Side-chain changes in a minibinder against a DUF2442 protein

The target is a bacterial protein containing a DUF2442 domain.

Target sequence: MNPRVTDVQPNNDYSLNLRFANGEIRVFDVLPYLEKGLFQQLKDRGVFNSVRPFLGSIQWSNGLDLCPDTLYLDSVPLTSVASGKPQTGLGEAA

The binder is a helical miniprotein of 84 residues, with this starting sequence: SRRREIERILRPNIEQARELGPNPSPIDRIVLQADTRMAVRIVAERLGLDEEKLLDRFDALFDRYGVPGFEKAAEEFIEFALRQ

Computed backbone of the complex, before any changes:
Amino acid sequence: MNPRVTDVQPNNDYSLNLRFANGEIRVFDVLPYLEKGLFQQLKDRGVFNSVRPFLGSIQWSNGLDLCPDTLYLDSVPLTSVASGKPQTGLGEAA
Amino acid sequence: SRRREIERILRPNIEQARELGPNPSPIDRIVLQADTRMAVRIVAERLGLDEEKLLDRFDALFDRYGVPGFEKAAEEFIEFALRQ
């Protein structure tokens, strides 16, 4: 199956830097979901920034999580994100 | 009954899937799965079951049946949960 998440860092643009068990670092964009379902609660920055690794995926403080396969399949490698240089933490620690 | 309680917990997600119809957007599909995973964790808590095991089983059923088959996925999930 797809690699599982081991670390997550929320970014100010509503994206997430994800470290996977296989050593990959990928970016998952949450912005497209913010108007739908439970994702609407993530517009609160305190809730969005609460994200932590959980069961090979991630979970926010409101209980929302994602299927681990979604995080991997719908993320992009960190190296393919535009080089605007706002990234810190997980990308540099890899 | 346990079955009726699980059905009550999942009813909003079944209704959500019906409203999406046979050709949901990729975004709507991901949102349905995420919303339903929260309901699955509630089921695991209520039945004293392994949360990860139930989530793994639901994800597999959702992958197999998709949104058009969501009610079938829910039925098989309920049968699985009741046998645990």

The site on the target includes the aromatic and aliphatic helix residues Y33, L38 and F39, with K36 in a loop between them. Another loop, from G63 to C67, offers backbone groups and the acidic D65, while F54, L55 and Q59 extend the surface. The binder faces this site mainly with its second helix, and adds a few contacts from its third.

All structures and changes in binding described here are computational predictions, not experimental observations. Each mutant is compared with the template, meaning the best design so far, which at first is the starting sequence.

1. Q: What happens with V to M at position 31, in the binder's second helix? A: The mutation is predicted to destabilize the complex. Methionine lies against target K36 and F39 just as valine does, but binder I27 loses its contact with target K36, and binder D35 no longer packs against target L38. The longer side chain may keep its own partners at its neighbours' expense. V31 stays.

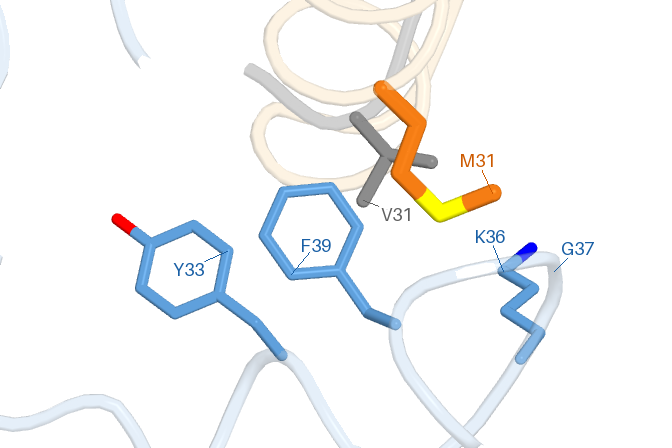
V to M at position 31, with the old side chain in gray, the new one in orange, and target Y33, K36, G37 and F39 in blue. In every panel, a dashed line is a polar contact in that particular model; only those that persist from model to model count as bonds in the text.

2. Q: What about A to L at position 34 together with R to W at position 41, both in the second helix? A: The pair is predicted to destabilize the complex strongly. In the template, A34 rests on target F39, while R41 forms a salt bridge with target D65 and a hydrogen bond to the G63 backbone. The mutant cannot be placed reliably on the target. Crowding is a plausible cause, but neither mutation can be blamed alone, and neither is kept.

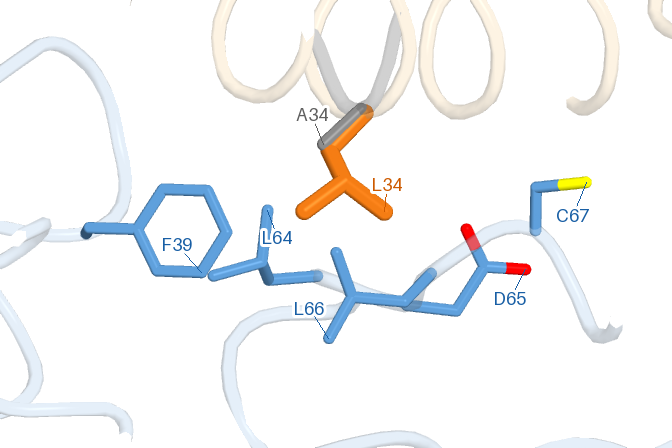
A to L at position 34, overlaid on the template's pose, with target F39 and L64 to C67.

3. Q: How does I to P at position 27, early in the second helix, fare? A: It is predicted to destabilize the complex. Proline retains isoleucine's contacts with target Y33 and K36 and adds P32, and nearby binder residues gain contacts too. Those gains do not explain the result, and they show that touching more of the target need not improve a design. I27 remains.

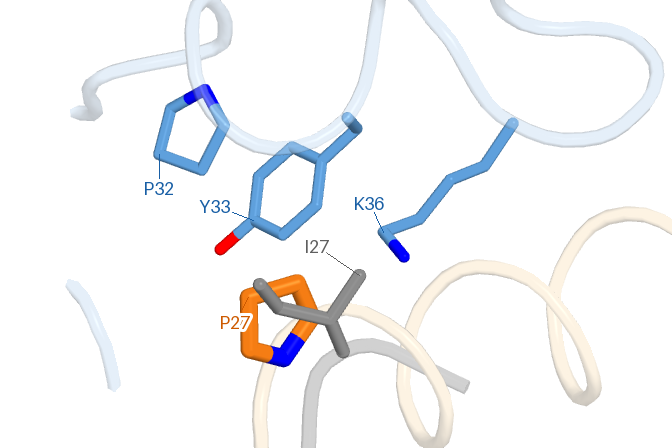
I to P at position 27, beside target P32, Y33 and K36.

4. Q: What follows from R to A at position 41? A: Predicted stability is about the same, and the template stands. Arginine's salt bridge to target D65 and hydrogen bond to the G63 backbone both disappear, and alanine makes no lasting contact. Perhaps these polar bonds only just repay the cost of shedding water and immobilizing a long side chain.

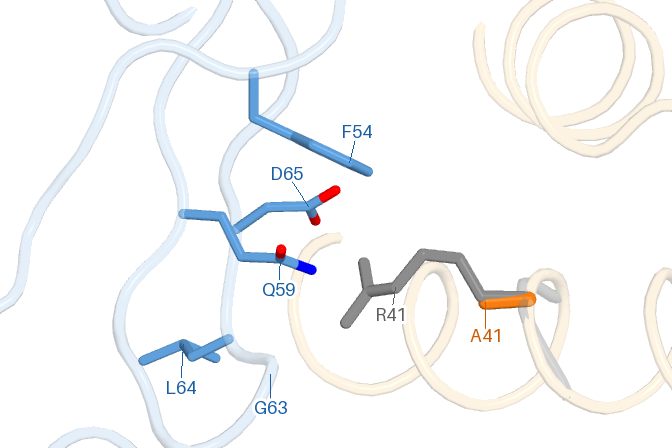
R to A at position 41, with target F54, Q59, G63 and D65.

5. Q: What does V to K at position 31 do? A: It is predicted to destabilize the complex greatly. Valine sits against target K36 and F39, whereas the lysine mutant has no dependable binding geometry. A likely reason is that a positive charge suits neither the aromatic ring nor the target's own lysine. The template keeps valine.

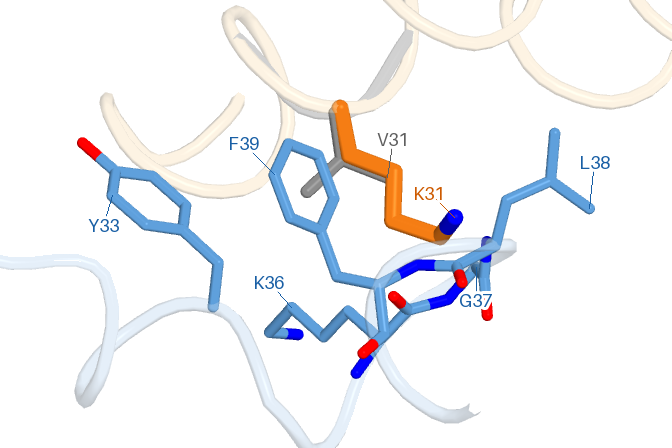
V to K at position 31, overlaid on the template's pose, near target Y33, K36 and F39.

6. Q: And V to F at position 31? A: This too is predicted to destabilize the complex strongly. Valine's packing against target K36 and F39 gives way to an arrangement too uncertain to interpret. Since both phenylalanine and methionine are nonpolar, hydrophobicity alone seems insufficient here, and size and shape probably matter. V31 is retained.

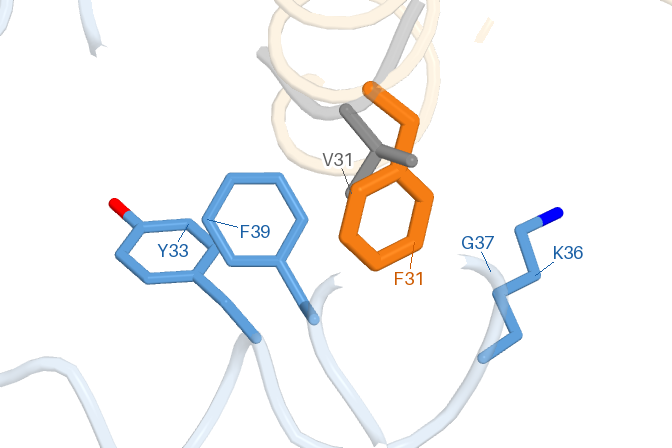
V to F at position 31, with target Y33, K36, G37 and F39.

7. Q: In the third helix, what is the effect of E to V at position 52? A: The predicted stability hardly changes. Glutamate leans on target L55, and the shorter valine only grazes it, which suggests that this contact contributes little. E52 stays in the template.

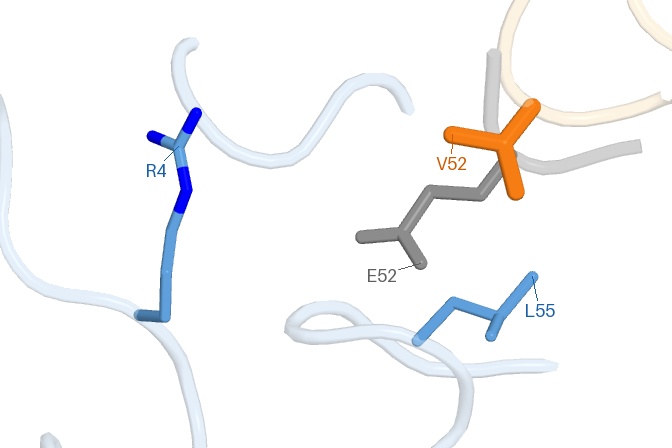
E to V at position 52, with target R4 and L55.

8. Q: Back in the second helix, how does D to Q at position 28 compare? A: The mutation is predicted to destabilize the complex. Aspartate forms a salt bridge with target K36, but neutral glutamine scarcely reaches that lysine. Binder E52 also loses its contact with target L55. The charge pair appears to matter, and D28 is kept.

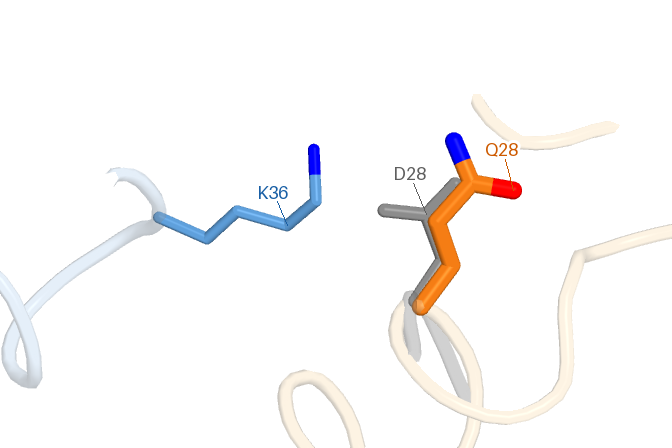
D to Q at position 28, opposite target K36.

9. Q: What comes of I to T at position 30 with A to S at position 34, both in the second helix? A: Together they are predicted to stabilize the complex. Threonine keeps isoleucine's contact with target Y33 but gives up T70. Serine still rests on target F39 and adds a hydrogen bond to the D65 backbone, while binder D28 gains packing against target K36. A small hydroxyl group may satisfy the loop backbone without crowding it, although the two contributions cannot be separated. This mutant becomes the template.

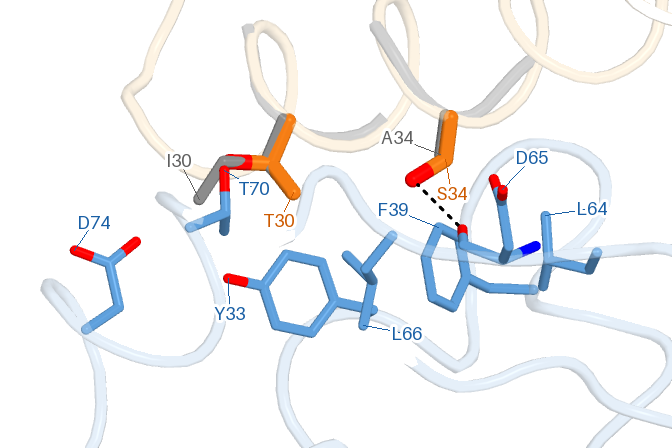
I to T at position 30 and A to S at position 34, with target Y33, F39, D65 and T70.

10. Q: On this template, what does R to Q at position 41 bring? A: It is predicted to leave stability much as it is. Arginine lies against target D65 and pairs with its charge, whereas glutamine hydrogen bonds to target Q59, D65 and the G63 backbone. Binder R37 also gains packing against D65. One set of polar contacts seems to substitute for another, and the template is unchanged.

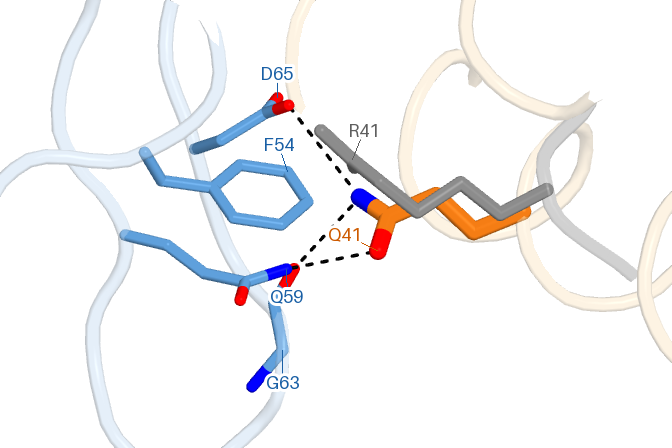
R to Q at position 41, among target F54, Q59, G63 and D65.

11. Q: What about D to W at position 59, in the third helix? A: It is predicted to destabilize the complex. Either residue touches target C67, but with tryptophan present, binder R37 loses its own contact there. Binder V31 gains target Y33, and a close approach of like charges between binder D63 and target D69 disappears. The disturbance of R37 may outweigh both benefits. D59 stays.

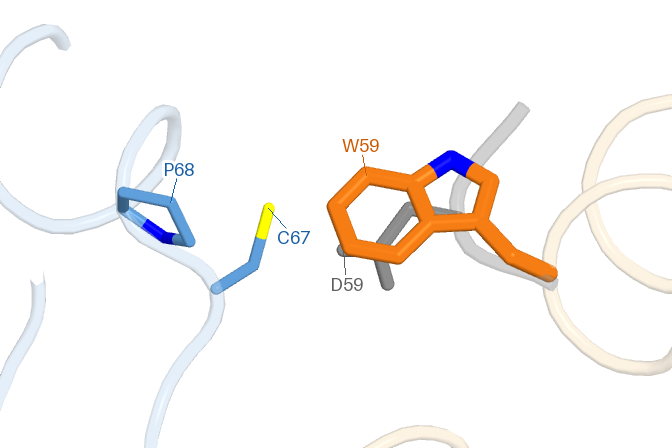
D to W at position 59, beside target C67 and P68.

12. Q: How do M to L at position 38 and R to K at position 41 act together in the second helix? A: They are predicted to stabilize the complex. Leucine keeps methionine's contacts with target L38 and G63 but not L64. Lysine preserves the packing and salt bridge with target D65, and adds contact with F54 and a hydrogen bond to the G63 backbone. Binder R37 gains packing against target D65, while binder D59 loses target C67. The shorter pair may fit this loop better, though neither mutation is tested alone. Both enter the template.

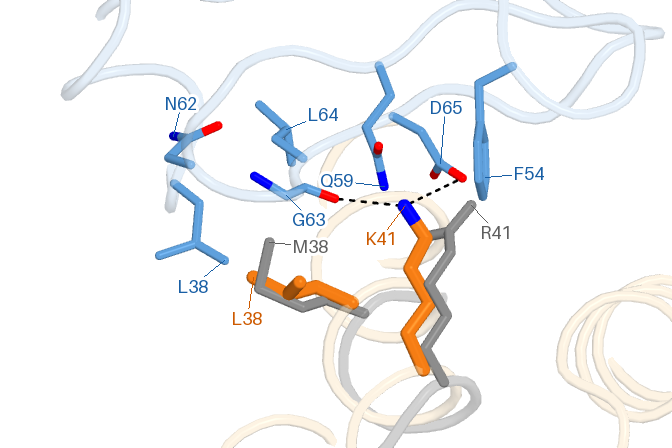
M to L at position 38 and R to K at position 41, with target L38, F54, G63, L64 and D65.

13. Q: What happens with D to T at position 28 and D to A at position 35? A: The combination is predicted to destabilize the complex severely. In the template's second helix, D28 pairs with target K36, and D35 touches target L38 and hydrogen bonds to its backbone. Without these carboxylates, no trustworthy bound arrangement emerges. They plausibly anchor this part of the helix, but the share due to position 35 is unknown. Neither mutation is carried forward.

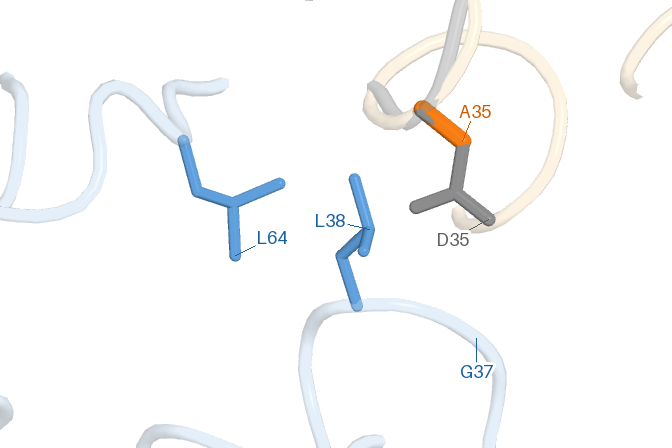
D to A at position 35, overlaid on the template's pose, with target G37, L38 and L64.

14. Q: What is the effect of R to K at position 37, in the second helix? A: It is predicted to destabilize the complex strongly. Arginine stretches along target D65, L66 and C67, while lysine retains only the packing and salt bridge with D65. Binder K41 also loses its salt bridge to D65 and its contact with target F54, although binder L38 gains target L64. Arginine's reach and flat guanidinium group appear to supply something that charge alone cannot. R37 remains.

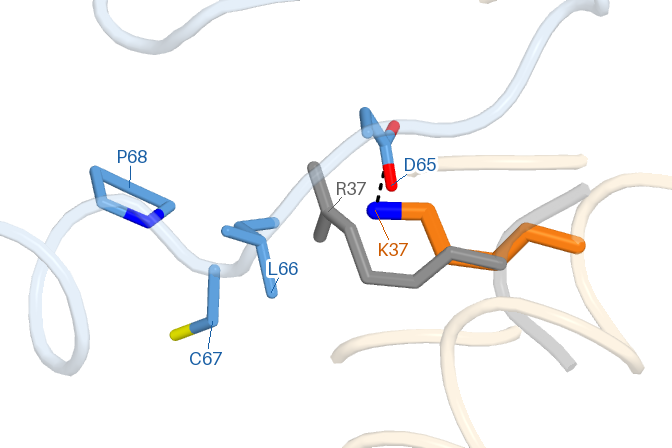
R to K at position 37, along target D65, L66, C67 and P68.

15. Q: What results from D to Y at position 35 with A to D at position 60? A: Little change in stability is predicted. Tyrosine keeps aspartate's interactions with target L38, adds a hydrogen bond to the K36 backbone, and reaches F39 and L64. Position 60, in the third helix, makes no persistent contact in either form. Binder L38 trades target L38 for L64, and binder D59 regains target C67. The added contacts bring no clear advantage, so the template stands.

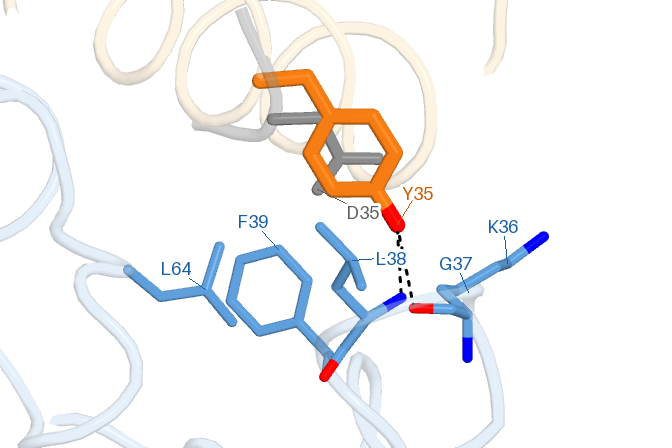
D to Y at position 35, with target K36, L38, F39 and L64.

16. Q: How does V to Y at position 31 fare alongside E to W at position 52? A: The pair is predicted to destabilize the complex. Tyrosine adds target G37 to valine's partners, K36 and F39, and tryptophan meets target L55 as glutamate does. However, binder D35 loses both its hydrogen bond and its packing with target L38, and binder L38 shifts from that residue to target L64. Bulk at position 31 may again unsettle the neighbours, though tryptophan could contribute. Both mutations are dropped.

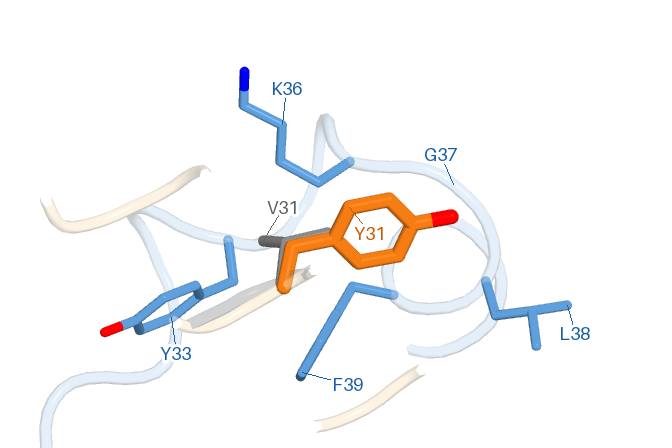
V to Y at position 31, with target K36, G37, L38 and F39.

17. Q: What about S to W at position 34 plus K to H at position 41? A: These mutations are predicted to destabilize the complex greatly. The template's S34 contacts target F39 and the D65 backbone, and its K41 engages target F54, G63 and D65. The mutant's placement is too uncertain to assign contacts. Tryptophan probably lacks room where serine fits, but histidine's part is unresolved. The template is retained.

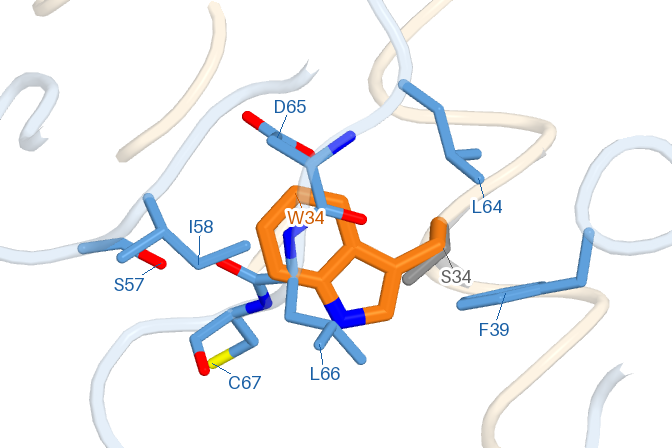
S to W at position 34, overlaid on the template's pose, with target F39 and L64 to C67.

18. Q: What does D to E at position 35 do? A: It is predicted to stabilize the complex. Glutamate, like aspartate, lies against target L38 and hydrogen bonds to its backbone, while binder L38 loses contact with that same residue. The contacts do not explain the gain, though the extra methylene might allow a more relaxed geometry. This mutant becomes the template.

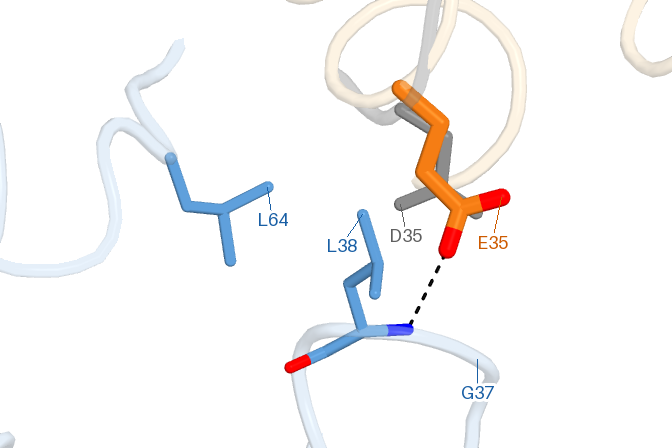
D to E at position 35, beside target G37, L38 and L64.

The best design overall is mutant 18, with this sequence: SRRREIERILRPNIEQARELGPNPSPIDRTVLQSETRLAVKIVAERLGLDEEKLLDRFDALFDRYGVPGFEKAAEEFIEFALRQ

It differs from the start by carrying T30, S34, E35, L38 and K41. Its complex is predicted to be far more stable than the starting one, and its interface is modelled with confidence.

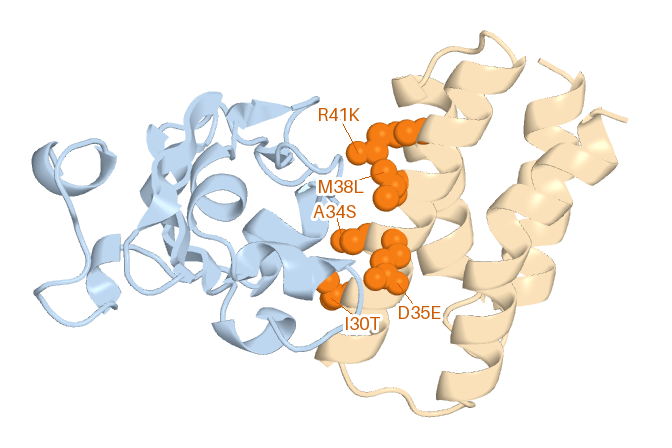
The whole final complex, with the target in pale blue, the binder in pale orange, and side chains that differ from the start as orange spheres.

What, then, does this target want from a binder? The predictions favor an interface carried by the second helix. At one end, they favor isoleucine over proline at position 27, aspartate at 28 to pair with target K36, and a compact valine at 31 against target Y33, K36 and F39. In the middle, they favor the small hydroxyl-bearing pair T30 and S34, glutamate at 35 for the backbone of target L38, and arginine at 37 along target D65 to C67. Farther on, binder L38 and K41 are favored as a pair, although alanine or glutamate at 41 does about as well as arginine.

The predictions argue against larger or positively charged residues at binder position 31, lysine at 37, tryptophan at 59, and loss of the acid at 28, alone or together with that at 35. Bulky residues at 34 also look unsuitable, with the caution that each comes with a second mutation at 41. Across this site, the predictions seem to favor side chains that fit alongside their neighbours over those that simply touch more of the target.